The surface we are looking at belongs to a bacterial cupin domain-containing protein. It runs from a helix and loop near the start of the chain, across several strands, to helical segments near the far end, mixing hydrophobic patches with polar and charged side chains. A nanobody covers it using all three CDR loops and a little framework.

Here is the target: MKEINSINIMEKFSLFENEWTPHIIGELNEQYVKLCKLKNDFVWHSHENEDELFMVFKGTLLMDFRDGRTVEVKEGEILIVPKGVEHRPHTNGEIVFNLLFEPKISNYSPSAKTLVVTLCQHFKH

And here is the starting nanobody: QVQLVESGGGLVQAGGSLRLSCAASGFTSDEIVIYWYRQAPGKEREWVAAILWIDGSTEYADSVKGRFTISRDNAKNTVYLQMNSLKPEDTAVYYCYVLYIGDYWGQGTQVTVSA

A model of the two together, with the target as the first chain:
């Protein structure tokens, strides 16, 4: 029988330094709970078939939308971006500790997997 | 169950090369990042290189860029660290590491670079 234990989120954040690199800390149904440290700008993107949850543990996440709004997501807050909504996460120079709740990539079509991999490589150049 | 086993450490003269291996098993996801860390005597453990399993993309600490190459062999479930142009300051125990639900460390392999 698998042990059922709590997960200390801030402890997990202390285990890596890399930015824009999501790390799986749990599985829930066909979805992952991931941690990612965010700094500066990401690219505009959307998820055709899935909603995405952002939850901030440190700092303030800024979420741009194509209608010109920027939504602030502060510590202890969540933002759910519906499927099909184009968005761009960014920060104001600080490192933001963010939890992602999203479907497993293995459930994506081949073209969707290619896009997700490209976005994960954003700051490697 | 996740297991990481390092090998390939040893003694080498400055300017030489070594290739470390990390045999990795027990993962059920392609969305993992495997790291190499190192720890010199009396120092904090430091990040060296990372590879994203799903597409093989890599990232390096500034101190090793251009000298070290991380790679993977999917058929063998193995991650490699090719270390070229070794310097005495590269002397350390090298660990492979993954954060996948839990945090998993290998046992470490000693690299010693003599002047």
């Amino acid at each position: 029988m698998k042990e059922i234990n709590s997960i200390n989120i801030m402890e997990k954040f202390s285990l890596f330094e890399n930015e824009w690199t999501p790390h799986i800390i749990g599985e829930l149904n066909e979805q992952y709970v991931k941690l990612c440290k965010l700094k500066n700008d990401f690219v505009w993107h959307s998820h055709e078939n899935e909603d995405e949850l952002f939850m901030v543990f440190k700092g303030t996440l800024l979420m741009d939308f194509r209608d010109g709004r920027t939504v602030e997501v502060k510590e202890g807050e969540i933002l759910i971006v519906p499927k099909g909504v184009e968005h761009r996460p960014h920060t104001n120079g600080e490192i933001v500790f963010n939890l992602l709740f999203e479907p497993k990539i293995s459930n994506y079509s081949p073209s969707a997997k290619t896009l997700v991999v490209t976005l994960c490589q954003h700051f490697k150049h | 169950q996740v297991q990481l086993v390092e090998s390939g450490g040893g003694l080498v003269q400055a300017g030489g090369s070594l290739r470390l291996s990390c045999a990795a098993s027990g993962f059920t996801s392609d969305e993992i990042v495997i790291y190499w860390y190192r720890q010199a005597p009396g120092k904090e453990r430091e990040w060296v290189a990372a590879i994203l399993w799903i597409d093989g993309s890599t990232e390096y600490a500034d101190s090793v860029k251009g000298r070290f190459t991380i790679s993977r062999d999917n058929a063998k479930n193995t991650v490699y660290l090719q270390m070229n142009s070794l310097k005495p300051e590269d002397t350390a125990v090298y660990y492979c590491y993954v954060l996948y639900i839990g945090d998993y460390w290998g046992q470490g392999t000693q690299v010693t670079v003599s002047a």

Numbering runs sequentially along each chain, with no antibody scheme. Every structure and outcome here is computed, and only experiments could confirm them.

At the outset, CDR1 meets target T21, H23, Y32 and K34, CDR2 reaches I105, V117 and Q121, and CDR3 lies along L15, F16 and the strand around I24. Each step modifies the working design, our best so far, and its replacements carry forward only if the prediction improves.

## Step 1: Y97W

Benchmarked against the starting nanobody, Y97W ranks higher for predicted binding. In CDR3, the tyrosine only grazes target L15, whereas tryptophan rests against both L15 and F16. Its larger ring probably covers this hydrophobic patch better. W97 enters the working design.

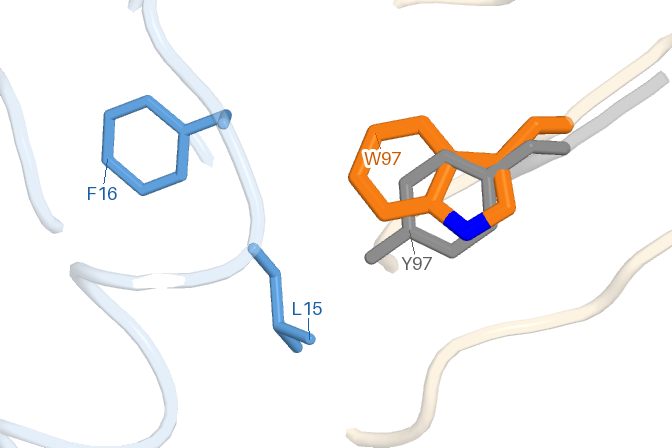
Y97W is shown beside target L15 and F16, with the old side chain gray, the new one orange and target residues blue. Here and below, any dashes link polar atoms that lie close in one sampled model; the text counts only contacts that most of the models share.

## Step 2: D55S/W97V

The predicted outcome of D55S/W97V is a loss of affinity. In CDR2, serine picks up target V117 and Q121, but in CDR3, valine no longer reaches L15 or F16. Losing the large ring is a plausible cause, though the pair prevents us from isolating it.

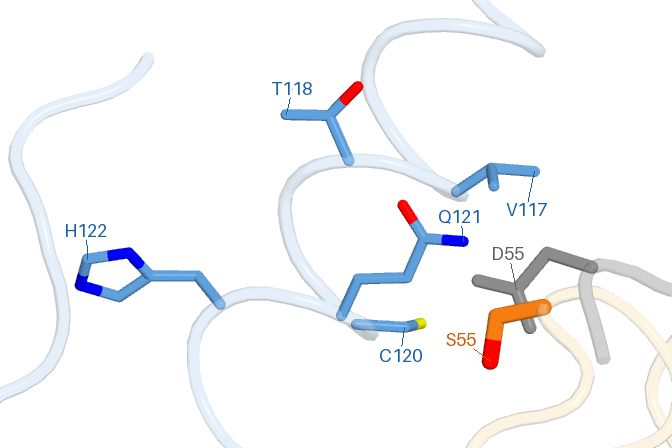
D55S is shown with target V117, C120 and Q121.

## Step 3: I54T

Modelled binding with I54T worsens. This CDR2 isoleucine sits against target I105 and V117, while threonine merely brushes V117. A smaller, more polar side chain seems a poorer match for those hydrophobic neighbours.

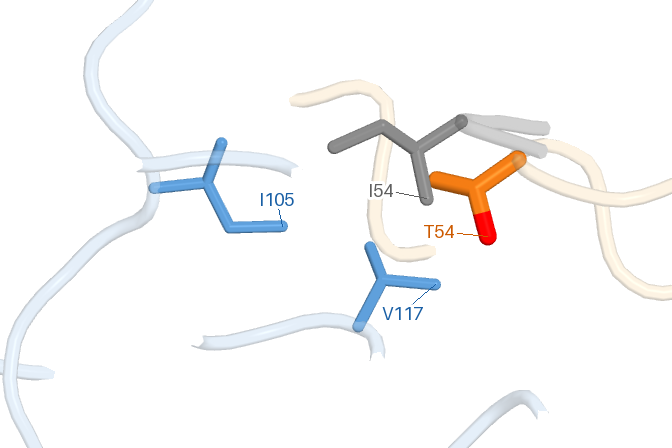
I54T appears beside target I105 and V117.

## Step 4: S29G/Y35V

S29G/Y35V is predicted to be strongly affinity-lowering. Before these CDR1 replacements, S29 hydrogen-bonds to target Y32, and Y35 lies against target N18 and H23, hydrogen-bonding to the histidine. Both hydroxyls disappear, which may explain the drop, but the variant cannot be placed reliably enough to read new contacts.

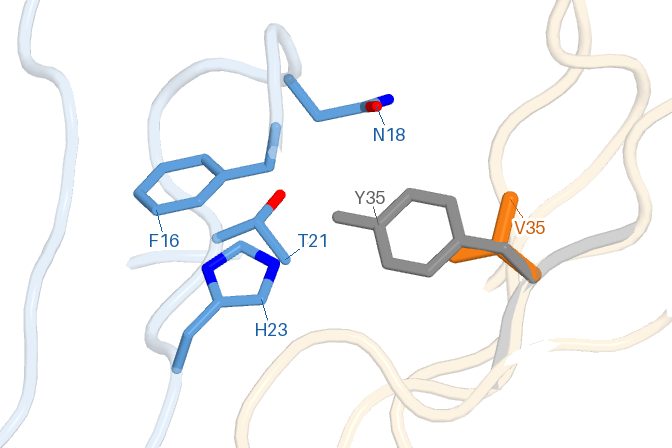
Y35V is laid onto the earlier design's pose near target N18, T21 and H23.

## Step 5: L52I/S57I

Against the working design, L52I/S57I ranks about equally for predicted binding. Both original CDR2 residues touch target Q121. I52 shifts to target K124, and I57 spans C120, Q121 and K124, while binder W97 loses target F16. The rearrangement brings no net benefit, so we keep neither replacement.

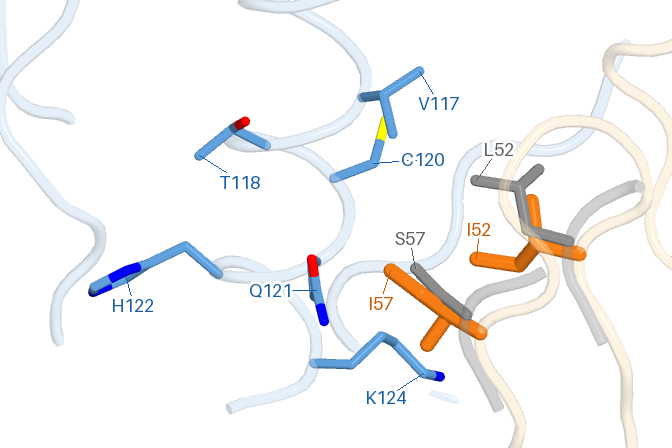
L52I/S57I is shown with target C120, Q121 and K124.

## Step 6: W97Y/Y100G

For W97Y/Y100G, the computed result is a large loss. In CDR3, W97 covers target L15 and F16, while Y100 leans on target I24 and hydrogen-bonds to E27. The variant has no trustworthy placement. Since tyrosine at 97 simply restores the starting residue, we can infer that losing Y100 does the additional damage.

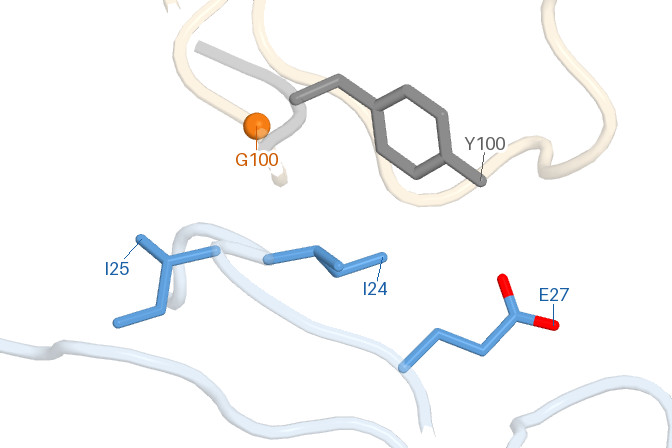
Y100G appears with target I24, I25 and E27.

## Step 7: S57D

Predicted binding with S57D holds about level. The CDR2 serine contacts target Q121, whereas aspartate only skims K124 and H125. Apparently the serine's contact contributes little, and the working design stays as it is.

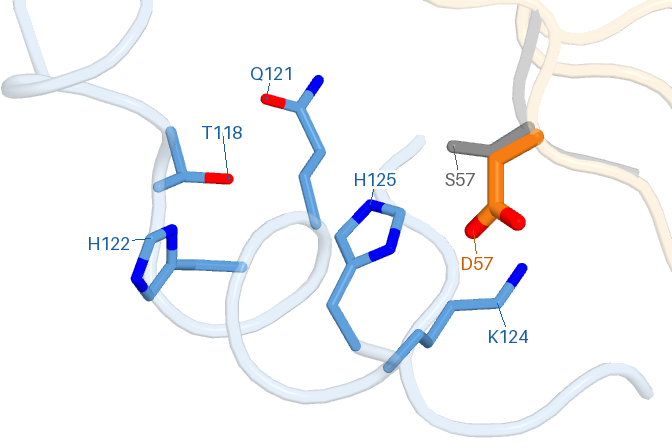
S57D is shown near target Q121, K124 and H125.

## Step 8: Y100D

Y100D comes out as sharply affinity-lowering in the prediction, with no dependable bound arrangement. Aspartate lacks the ring that this CDR3 position lays on target I24, and it would bring negative charge toward E27, the tyrosine's hydrogen-bond partner. Lost packing and repulsion could both contribute.

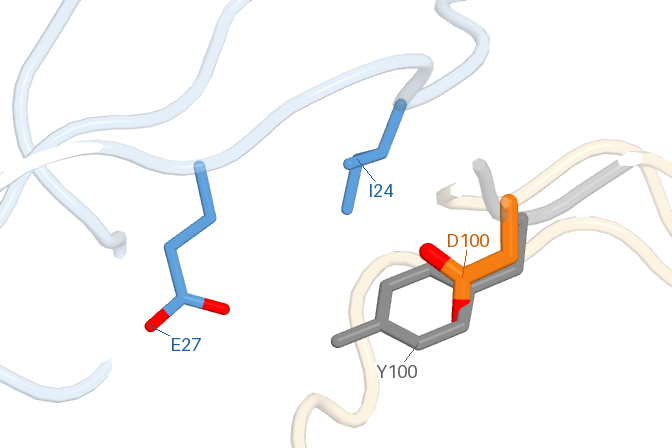
Y100D appears beside target I24 and E27.

## Step 9: D103S

Compared with the working design, D103S ranks about the same for modelled binding. The CDR3 aspartate rests on target L15, and serine hardly reaches it. Neither that contact nor the charge seems essential, but without a gain we retain D103.

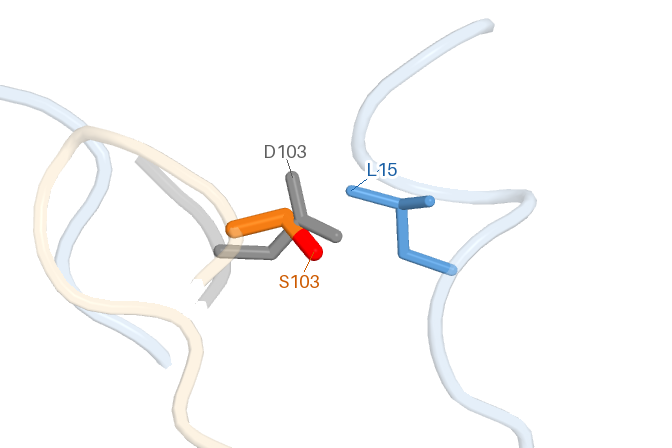
D103S is shown beside target L15.

## Step 10: L52F/T58N

The expected effect of L52F/T58N on binding is essentially no change. In CDR2, phenylalanine trades leucine's contact with target Q121 for C120, and asparagine gives up threonine's faint touch on K124. There seems to be room for a ring at 52, with no evident reward.

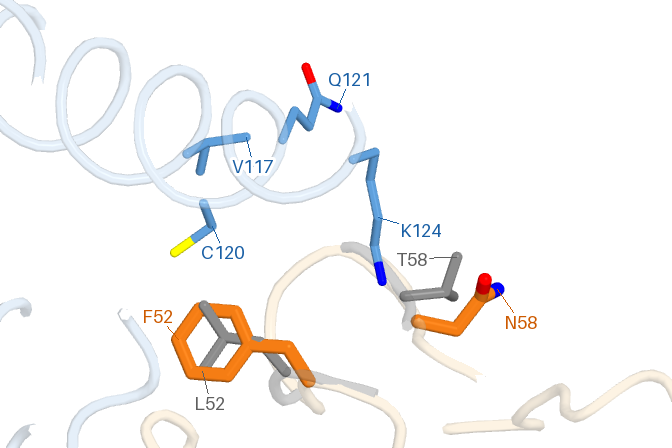
L52F/T58N appears with target C120, Q121 and K124.

## Step 11: L52R

Computed binding with L52R holds roughly steady. Again this CDR2 position moves from target Q121 to C120, while binder S57 shifts to target K124 and binder W97 loses target F16. Position 52 accepts even a charge, which suggests it is not tightly buried. We keep leucine.

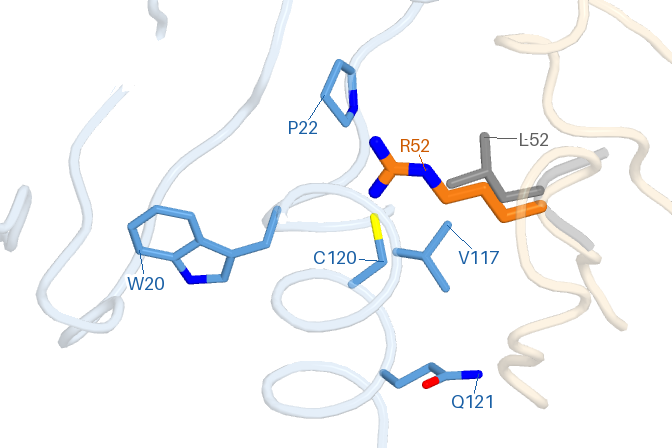
L52R is shown among target W20, P22, C120 and Q121.

## Step 12: W97K/L99I

The prediction marks W97K/L99I as affinity-lowering. In CDR3, lysine exchanges tryptophan's packing on target L15 and F16 for a hydrogen bond to the L15 backbone. Isoleucine keeps leucine's partners, target L15, F16 and H23. The missing ring is the visible suspect, although isoleucine's different branching may also cost something.

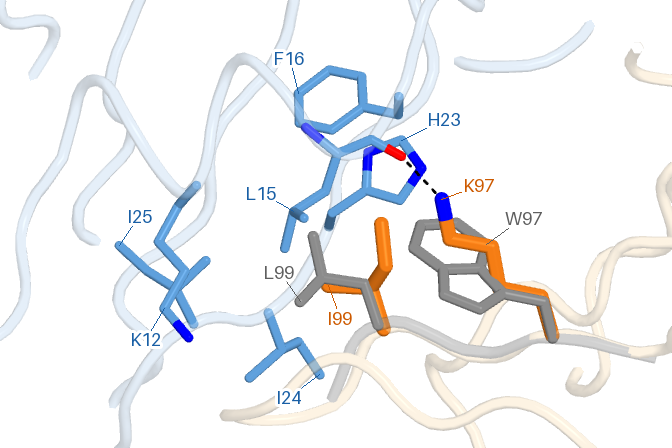
W97K/L99I appears with target L15, F16 and H23.

## Step 13: D55M/S57R

Set against the working design, D55M/S57R ranks higher for predicted binding. In CDR2, D55 has no stable partner, but methionine settles against target V116, V117 and C120, and its backbone hydrogen-bonds to Q121. Arginine leaves serine's contact with Q121 to lie along target C120, F123 and K124, hydrogen-bonding to T21 and the backbones of W20 and C120.

The longer side chains plausibly reach hydrophobic surface and hydrogen-bond acceptors that the short ones miss. The gain comes even though binder I54 loses target I105 and V117, and binder W97 loses F16. We carry both replacements forward, unable to credit either alone.

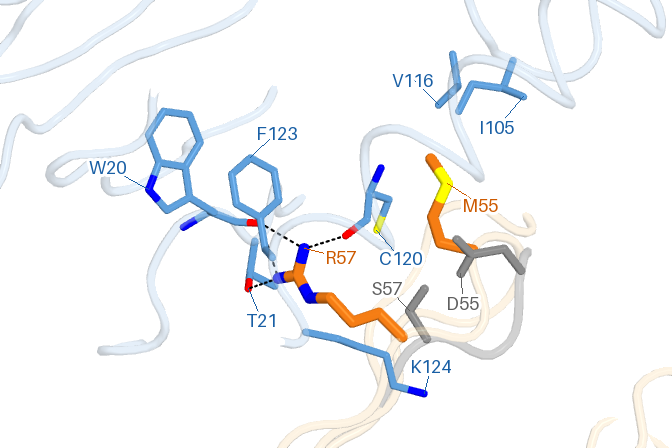
D55M/S57R is shown with target W20, T21, V116, C120 and F123.

## Step 14: E31D/Y100G

The modelled outcome of E31D/Y100G is a severe loss. In CDR1, E31 forms a salt bridge with target K34, contacts Y32 and I105, and hydrogen-bonds to the I105 backbone. Aspartate might fall short of these partners, but we have no reliable complex to inspect. Removing CDR3's Y100 from target I24 could account for the result by itself.

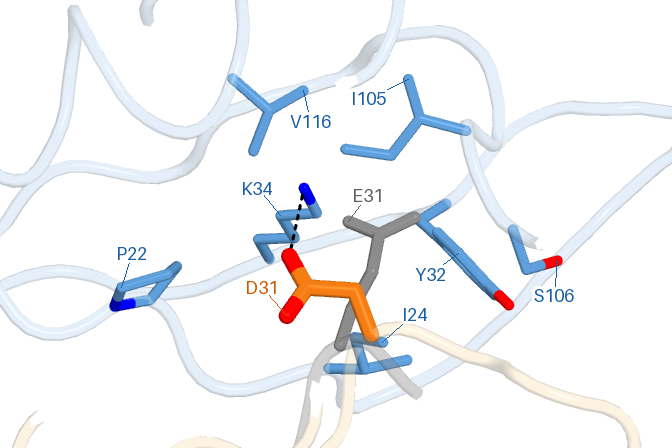
E31D appears near target Y32, K34 and I105.

## Step 15: L99I/D103F

Predicted binding with L99I/D103F worsens. Both CDR3 positions keep their target partners: L15, F16 and H23 for position 99, and L15 for 103. Binder W97 loses L15, perhaps crowded by the new ring, but the contacts do not settle the cause.

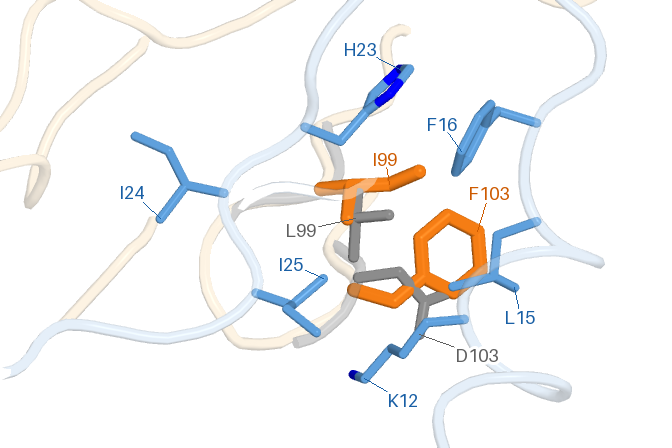
L99I/D103F is shown beside target L15, F16 and H23.

## Step 16: A50H/L52M

A50H/L52M is computed to be affinity-enhancing. In CDR2, alanine makes no lasting contact, while histidine reaches target N18 and hydrogen-bonds to T21. Position 52 moves from target T21 to C120 as it becomes methionine. Nearby, binder M55 gains target I105, and binder E59 hydrogen-bonds to target H125.

In exchange, binder Y35 loses target N18, and binder R57 gives up its hydrogen bonds to T21 and C120. Because other replacements at 52 appear in neutral variants, histidine filling a polar gap is an attractive explanation, though it is never tested alone. Both replacements join the working design.

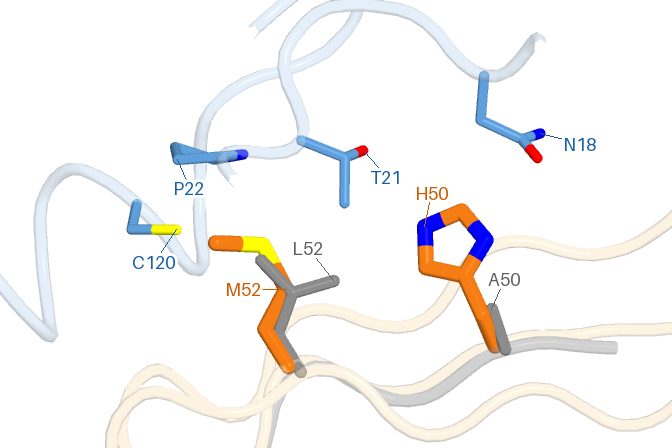
A50H/L52M appears with target N18, T21, P22 and C120.

## Step 17: M55H/R57N

Next to the working design, M55H/R57N ranks far lower for predicted binding. Histidine keeps target V117 and C120 but loses I105, V116 and the hydrogen bond to Q121. Asparagine touches target Q121 and K124, without arginine's bond to the W20 backbone. Binder M52 and E59 lose their contacts too, suggesting that these replacements loosen CDR2 broadly.

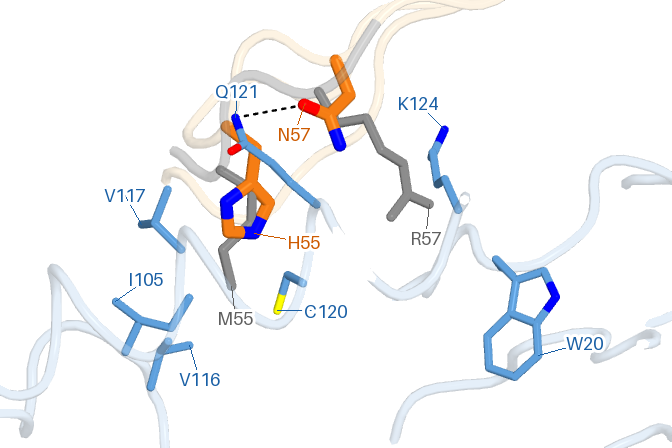
M55H/R57N is shown with target W20, I105, V116, V117 and C120.

## Step 18: R57T/Y100G

With R57T/Y100G, predicted engagement of the target suffers a large loss, and the bound position is uncertain. CDR2 loses the arginine that reaches target W20 and C120, and CDR3 loses the tyrosine that meets I24 and E27. Every variant lacking Y100 fares this badly, so we learn little about threonine.

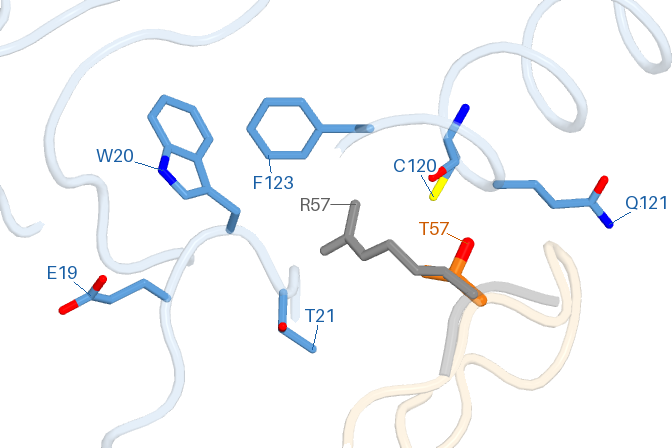
R57T is laid onto the earlier design's pose near target W20, T21 and C120.

## Step 19: M55D/R57I

Modelled binding with M55D/R57I weakens. In CDR2, aspartate leaves methionine's patch of target I105, V116, V117 and C120 and only grazes Q121 and H122. Isoleucine contacts target Q121 and H122, but its side chain cannot replace arginine's hydrogen bond to W20. Binder E59 also loses target H125. Hydrophobic and polar losses probably both matter.

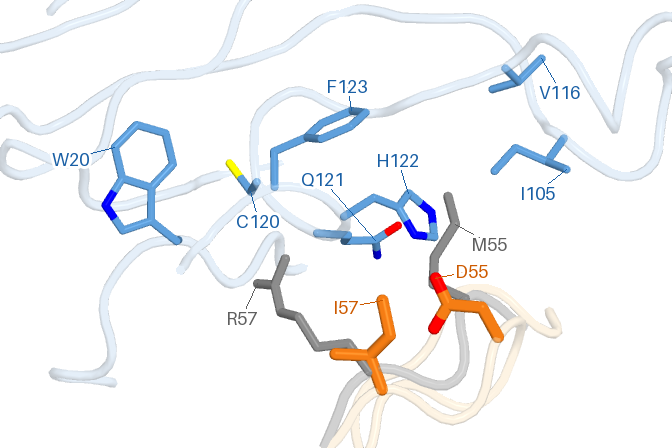
M55D/R57I appears with target W20, I105, C120, Q121 and H122.

## The resulting design

The best design is the one from step 16, carrying A50H/L52M/D55M/S57R/Y97W. Its predicted binding is far better than at the start, and its interface is modelled with confidence.

Here is its sequence: QVQLVESGGGLVQAGGSLRLSCAASGFTSDEIVIYWYRQAPGKEREWVAHIMWIMGRTEYADSVKGRFTISRDNAKNTVYLQMNSLKPEDTAVYYCWVLYIGDYWGQGTQVTVSA

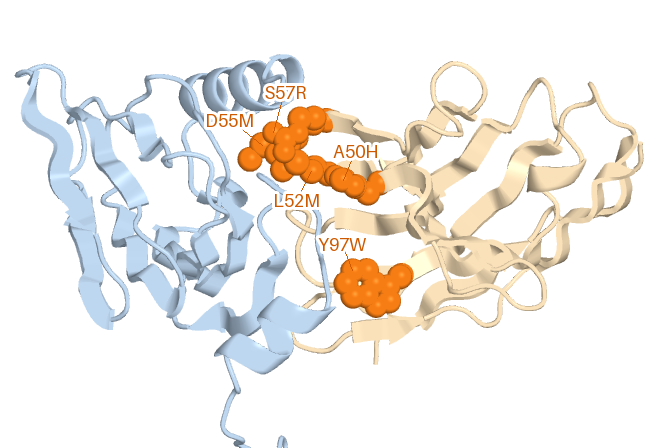
The whole final complex shows the target in pale blue and the binder in pale orange, with side chains that differ from the start as orange spheres.

So what does this target want? In CDR3, the predictions favor tyrosine at 100 against target I24 and E27, and tryptophan at 97 beside leucine at 99 over target L15 and F16. The backbone of binder I101 pairs with that of target I24. In CDR1, they favor retaining S29, E31 and Y35 as polar partners for target Y32, K34 and H23, though none is tested alone.

In CDR2, they favor reach: a long hydrophobic methionine at 55 over target I105, V116, V117 and C120, together with arginine at 57 bonding to the W20 backbone. They also favor histidine at 50 by target N18 and T21, paired with methionine at 52.

Position 52 looks tolerant in the earlier designs, as does 103 toward serine. The predictions argue against removing Y100, stripping the ring from 97, shortening 55 and 57 together, or putting threonine at 54 while it covers hydrophobic surface. Isoleucine at 99 also deserves caution, since both variants carrying it rank lower.